Side-chain changes in a nanobody modelled against a DUF4258 protein

The target was a DUF4258 domain-containing protein from Thermodesulfobacteriota, and the sequence used may represent one domain of it.

Target sequence: MIEEIRKKVKTGDYRLTLHAFERCVERDISPDELKEVIISGEIIESYPEDKYGPSCLIWGMTERGRILHVQCSLNPIWIITAYDPTLNPEEWDADFKRRQ

The site combined helical residues, including L18, F21, E22, C24, V25, E26 and P31, with loop residues such as G12 and the stretch from Y14 to T17. The binder was a nanobody of 123 residues, numbered sequentially along the chain rather than by an antibody convention.

Starting design: QVQLQESGGGLVQAGGSLRLSCAASGRDFLIDDMGWFRQAPGKEREFVTAITWSLDEDNYADSVKGRFTISRDNAKNTAYLQMNSLKPEDTAVYYCAGAGTEVSTSTSLEFYWGQGTQVTVSS

A model of the two together, with the target as the first chain:
Amino acid sequence: MIEEIRKKVKTGDYRLTLHAFERCVERDISPDELKEVIISGEIIESYPEDKYGPSCLIWGMTERGRILHVQCSLNPIWIITAYDPTLNPEEWDADFKRRQ
Amino acid sequence: QVQLQESGGGLVQAGGSLRLSCAASGRDFLIDDMGWFRQAPGKEREFVTAITWSLDEDNYADSVKGRFTISRDNAKNTAYLQMNSLKPEDTAVYYCAGAGTEVSTSTSLEFYWGQGTQVTVSS
Repeated sequence: MIEEIRKKVKTGDYRLTLHAFERCVERDISPDELKEVIISGEIIESYPEDKYGPSCLIWGMTERGRILHVQCSLNPIWIITAYDPTLNPEEWDADFKRRQ
Repeated sequence: QVQLQESGGGLVQAGGSLRLSCAASGRDFLIDDMGWFRQAPGKEREFVTAITWSLDEDNYADSVKGRFTISRDNAKNTAYLQMNSLKPEDTAVYYCAGAGTEVSTSTSLEFYWGQGTQVTVSS
């Protein structure tokens, strides 16, 4: 599953939603950081009944050590949102992979 | 490289109208999302509106709904922001932004920013 997402991201076969575009601007998240997280990260949640079809939440760490969550749909690949979970540490476990 | 250039800002009386343009120029990039953000002095940058090419979708901040309209001319690679019924609180620097993928490589999601254009609405 994540391998299909990675293949499409590597070939540029994905798009940003308007919400994701807004969030990346607000949170100073670069396109390189999105790619780093998707390529090296892991799926931590799945959402089979999302507005954009089935989607998942990917946890990953950027090259500079920033933890991000990136939500992607699967077919087609839409980046739905992205954020830094360490800004809301009470909502997540110590690794920022499981909700509390 | 892709460049975004805003135009159409200026001084206008409350209740007036302005039309901003954001022209994209450059090589072989596909810009799918284009939008407008604004920043008033001493405030954080805020979302105004954006439009997605591939889904023909748009979105507006609640504060501008019914007064502002985003559109685009794909032949000119240009997005437009029609601003009607302007209010003093609309005073800000308006930034055009875009996101796209490079046609020729898989590493090419890029964000693009204009320099900003000042809009001043006097009461």

All structures and outcomes described here were computed, and no measurement of affinity supports them. Each candidate was made from the best design so far and compared with it. Changes always refer to the nanobody, whose three variable loops are called CDR1, CDR2 and CDR3.

1. The first candidate carried A97F/F111D, both in CDR3. A97 lay against target F21, while F111 rested among target L16, F21, C24 and P31. The pair was predicted to destabilize the complex and was dropped. No reliable binding arrangement emerged. A bulky ring at 97 may have crowded the interface, or a charge at 111 may have suited its nonpolar surroundings poorly, but the effects could not be separated.

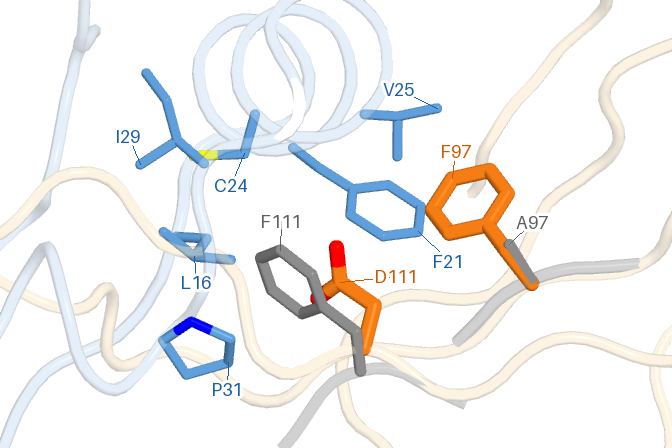
A97F/F111D laid onto the earlier design's pose near target L16, F21, C24, V25 and P31, with old side chains in gray, new ones in orange and target residues in blue. Throughout, dashed lines are the polar contacts of just the one model drawn; the discussion ignores those that don't recur across predictions.

2. D32V replaced a CDR1 aspartate that formed a salt bridge with target R15. This change was expected to reduce affinity, and the starting design was retained. The candidate could not be placed on the target with confidence. Valine cannot pair with arginine's positive charge, so the lost salt bridge was a likely cause.

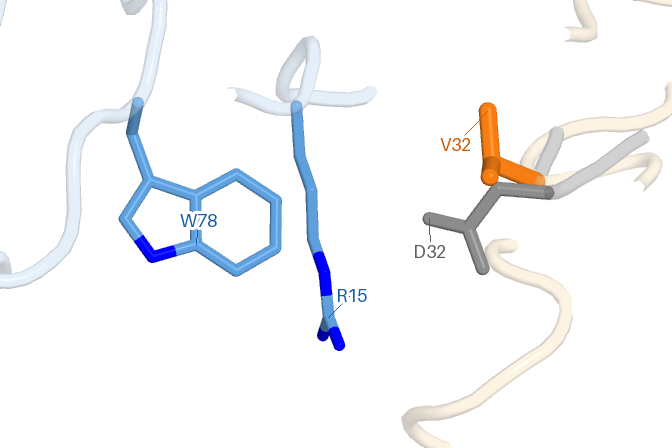
D32V beside target R15 and W78.

3. A50Y/S106D altered A50 in CDR2, which met target L18, and S106 in CDR3, which grazed target T11 and G12. A less stable complex was predicted, and neither change was kept. The binding geometry became uncertain. Tyrosine may have been too large for the alanine's space, although the added charge could also have contributed.

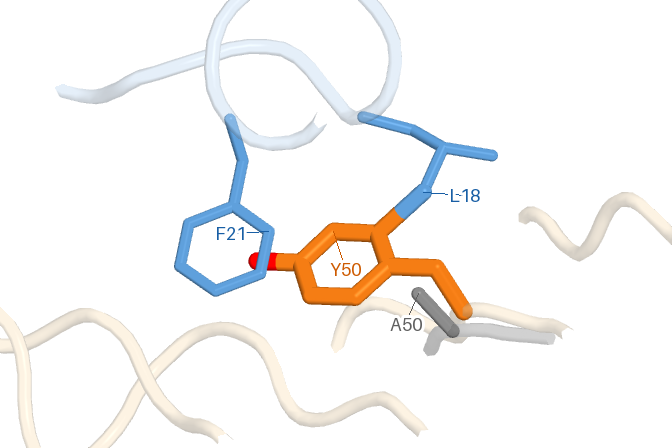
A50Y near target L18 and F21.

4. F111S changed only the CDR3 phenylalanine seated among target L16, F21, C24 and P31. It was expected to reduce affinity and was set aside. Again the model gave no dependable pose. Small, polar serine, like the earlier aspartate, probably could not cover the nonpolar patch that the ring had occupied.

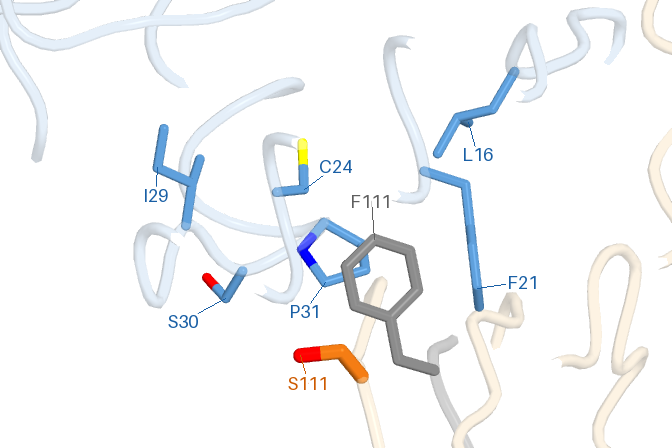
F111S with target L16, F21, C24, I29, S30 and P31.

5. T101S/S106G shortened two CDR3 residues. T101 had no lasting contact with the target, and S106 only brushed target T11 and G12. Predicted stability was essentially unchanged, so the starting design remained in place. Neither new residue engaged the target consistently, suggesting that the original side chains had contributed little.

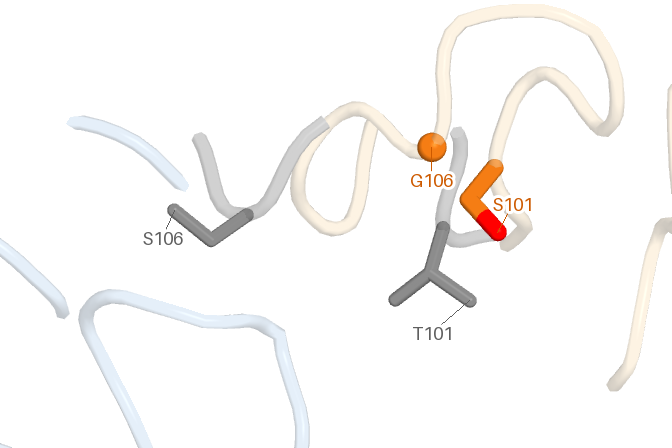
T101S/S106G, with the old binder laid onto the new pose and no target residue close enough to be drawn.

6. In D33H/T107P, the CDR1 residue D33 had leaned against target F21, and the CDR3 residue T107 had lightly touched target K10. The pair was predicted to stabilize the complex greatly and became the best design so far. H33 hydrogen-bonded to the backbone of target L16 and lay against L16, L18 and F21, while P107 skimmed target T11 and G12. In the framework, R45 gained a salt bridge with target D28 and F47 a backbone hydrogen bond with target E26; A97 also reached target V25. Histidine's ring plausibly suited this nonpolar surface better than a carboxylate, though proline may have helped by stiffening CDR3.

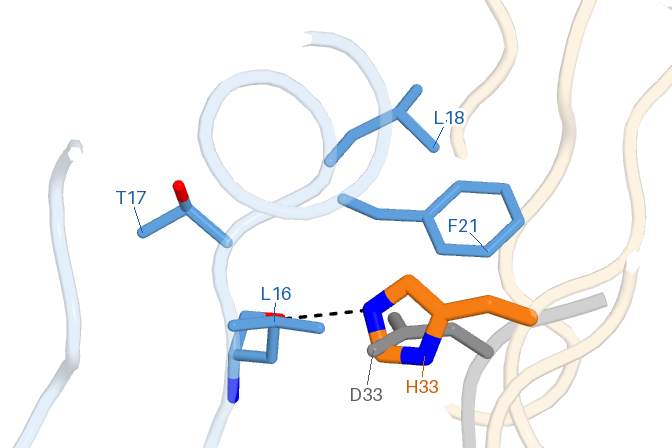
D33H beside target L16, T17, L18 and F21.

7. D32E/E110R lengthened the CDR1 acid, which by then had no persistent target contact, and reversed the charge of a CDR3 residue at the fringe of target P31. Together they were expected to enhance affinity, and both were carried forward. E32 remained unengaged and R110 stayed marginal to P31, while F111 gained contact with target V25 and F47 lost its packing against target E26. These contacts did not clearly explain the gain. A positive charge near the target's own D32 may have helped.

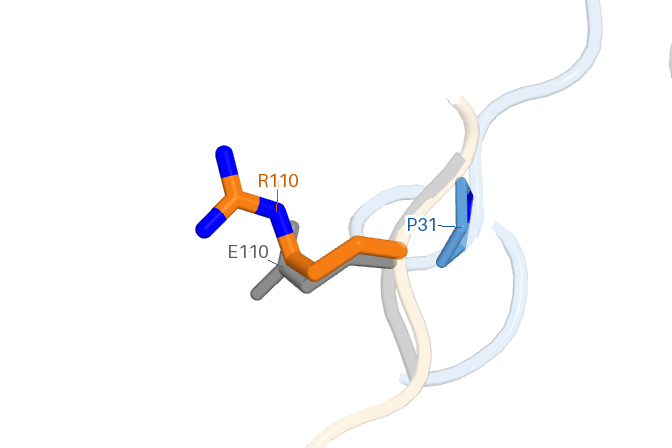
E110R next to target P31.

8. H33D/T52D restored aspartate in CDR1, where H33 bonded to the backbone of target L16 and covered T17, L18 and F21. It also altered T52 in CDR2, which was in slight contact with target L18. The candidate was predicted to destabilize the complex and was discarded. D33 retained only target F21, and E57 and A97 lost their contacts with target L18 and V25. The gains, including a salt bridge from D52 and a hydrogen bond from S54 to target R15, apparently did not compensate. This supported a role for H33 without isolating it.

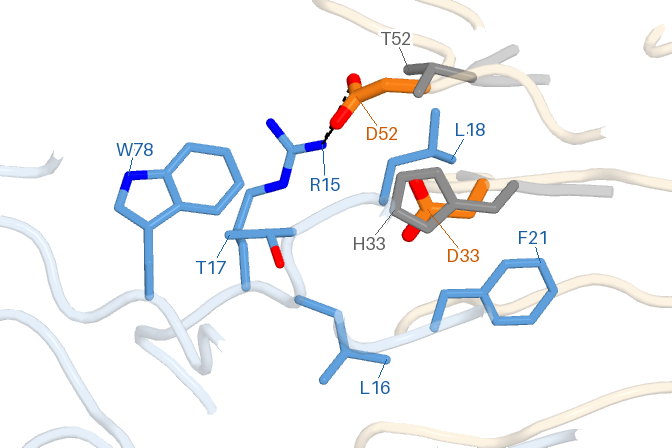
H33D/T52D among target R15, L16, T17, L18, F21 and W78.

9. S104G removed a CDR3 side chain that made no regular contact with the target. Expected affinity stayed about level, and the change was not adopted. Glycine was equally detached, and A97 lost its contact with target V25, which suggested that neither that contact nor the serine mattered much.

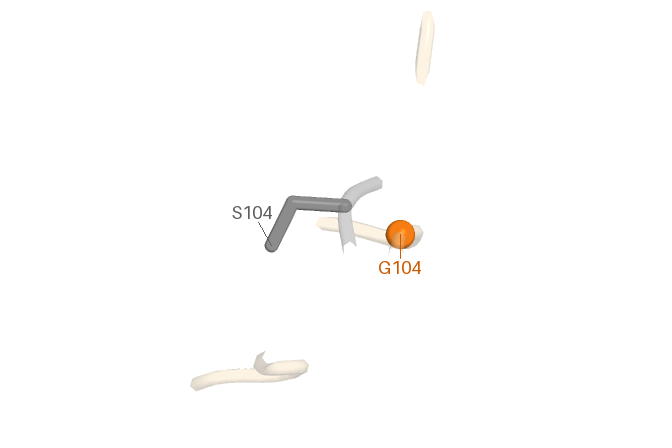
S104G, with no target residue near enough to be shown.

10. A97S added a hydroxyl to the CDR3 alanine adjoining target V25. The prediction showed no appreciable change in stability, and alanine was retained. S97 made only glancing contact with target F21 and V25. The position seemed to tolerate a small side chain, whether polar or not.

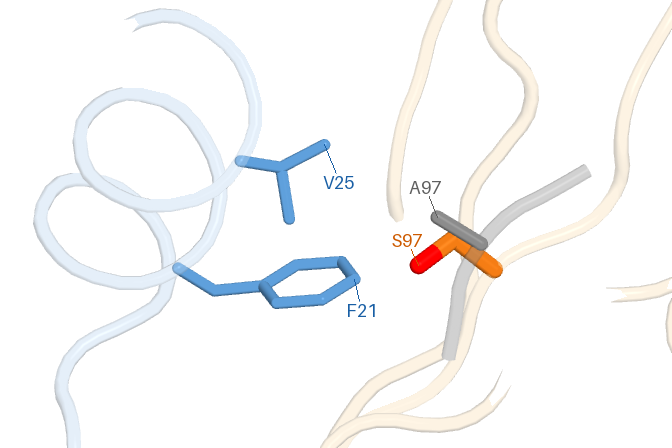
A97S near target F21 and V25.

11. R110I replaced the CDR3 arginine at the edge of target P31. Affinity was expected to fall, so arginine stayed. Isoleucine touched P31 just as lightly, leaving the contacts uninformative. Losing an attraction to the acidic target D32 was one possible reason, consistent with the earlier gain when arginine replaced glutamate.

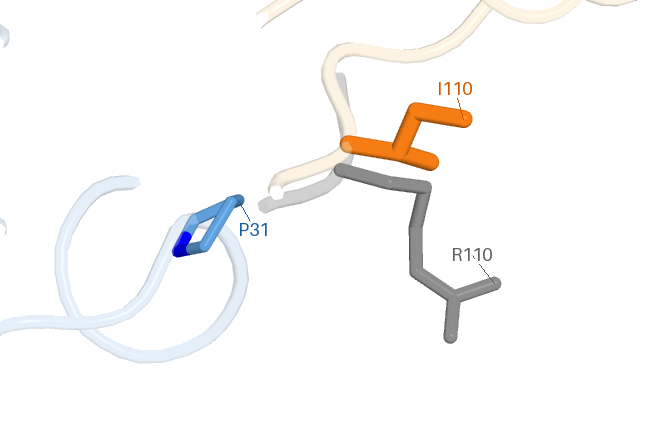
R110I beside target P31.

12. N59I/L109N exchanged polar and nonpolar character at two positions. N59 in CDR2 hydrogen-bonded to target E22, and L109 in CDR3 nestled against target Y14, L16 and P31. The combination was predicted to destabilize the complex and was not kept. I59 touched target L18 and E22 without the hydrogen bond, while N109 bonded to Y14 but left L16 and P31. F47 also lost its backbone bond with target E26 and A97 its contact with V25, although F111 gained target F21. Either the missing bond at 59 or the reduced nonpolar coverage at 109 could have been responsible.

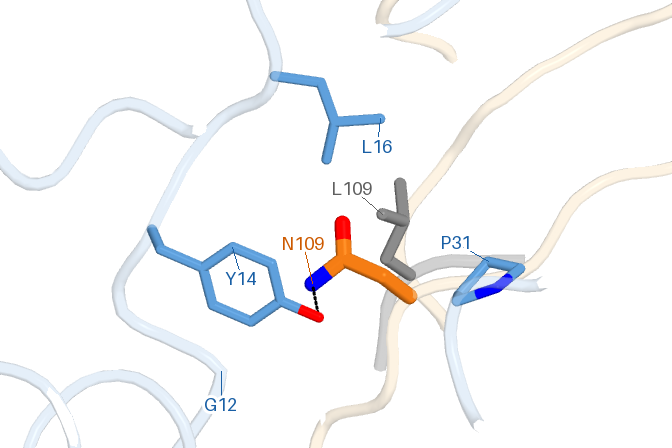
L109N with target G12, Y14, L16 and P31.

13. A50Y/L109I enlarged the CDR2 alanine, now against target F21, and moved the branch point of the CDR3 leucine that met target Y14, L16 and P31. A large reduction in affinity was expected, and the candidate was abandoned. It yielded no trustworthy pose. Both candidates containing Y50 had fared poorly, pointing to crowding there, but tyrosine was never tested alone and isoleucine may also have fitted badly.

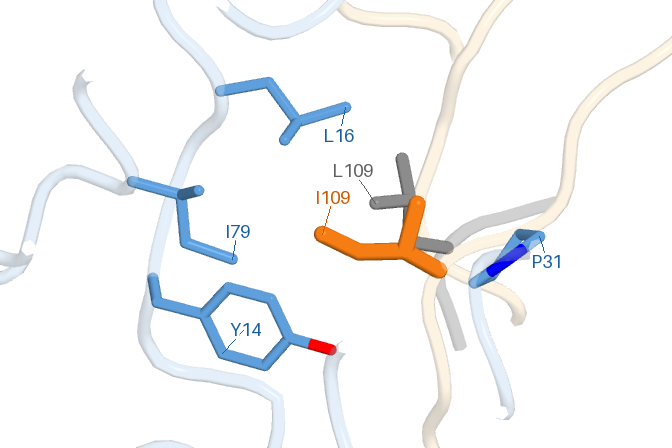
L109I near target Y14, L16, P31 and I79.

14. E57D shortened a CDR2 glutamate that lay along target L18. The complex was predicted to be about as stable as before, and E57 was retained. Aspartate scarcely reached L18, implying that this contact was of minor importance.

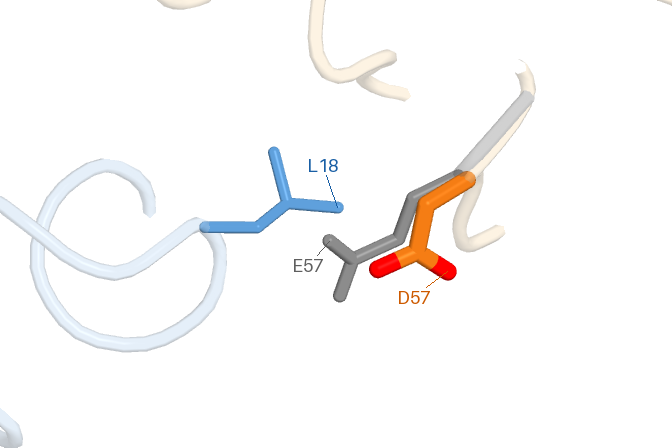
E57D beside target L18.

15. D58Y put an aromatic ring in place of a CDR2 aspartate on the margin of target L18. The change was neutral for expected affinity and was not carried forward. Tyrosine remained just as peripheral, so its larger surface apparently found little to cover.

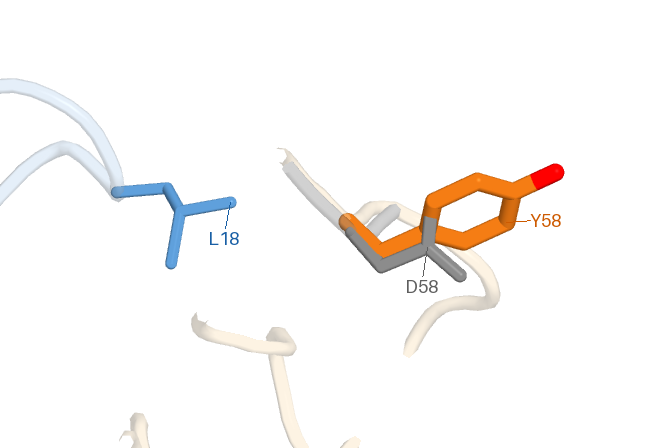
D58Y near target L18.

16. T101W enlarged a CDR3 threonine that had no sustained contact with the target. This change was predicted to stabilize the complex and was adopted. W101 settled against target G12 and Y14, and E32 gained a hydrogen bond to the backbone of target L16. The broad indole ring probably reached a surface that neither threonine nor serine could, helped by the absence of a side chain on G12.

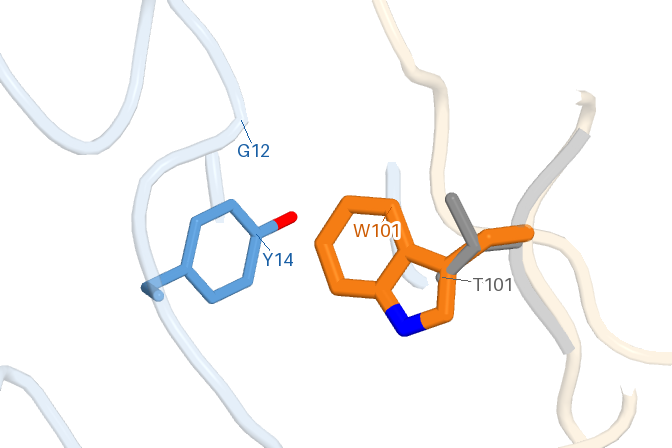
T101W with target G12 and Y14.

Candidate 16 was the best design overall and differed from the start by D32E/D33H/T101W/T107P/E110R. It was expected to enhance affinity greatly relative to the starting design, and its interface was modelled with confidence. In that model, binder E32 formed a salt bridge with target R15, and binder R110 formed one with target D32.

Final design: QVQLQESGGGLVQAGGSLRLSCAASGRDFLIEHMGWFRQAPGKEREFVTAITWSLDEDNYADSVKGRFTISRDNAKNTAYLQMNSLKPEDTAVYYCAGAGWEVSTSPSLRFYWGQGTQVTVSS

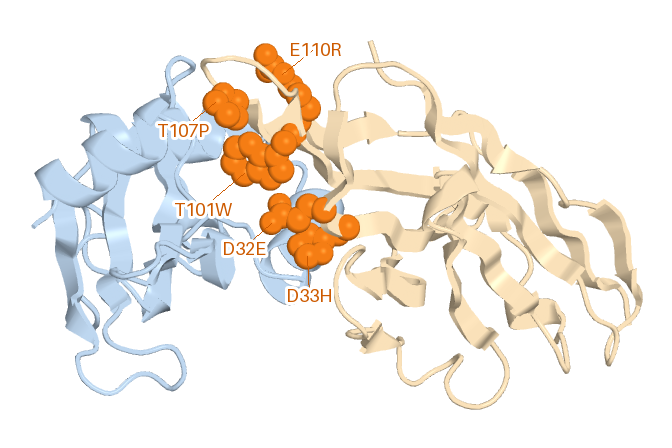
The whole final complex, with the target in pale blue, the binder in pale orange and the side chains that differ from the start as orange spheres.

Taken together, the predictions favored covering the target's nonpolar surface around L16, F21, C24, V25 and P31. Phenylalanine at binder position 111 was central, with L109, F37 and W113 alongside it, although the latter two were never varied. Tryptophan at 101 extended this coverage to target G12 and Y14. Histidine at 33, supported only by paired changes, combined ring packing with a hydrogen bond to the target backbone. Around this core, the favored designs had an acid at 32 facing target R15, arginine at 110 facing target D32, and asparagine at 59 bonding to target E22. Modest changes at 57, 97 and 104, and tyrosine at 58, made little difference. The predictions argued against a small polar residue at 111 and against removing the charge at 32 or 110. Less certainly, they also disfavored bulky rings at 50 and 97 and replacement of the leucine at 109.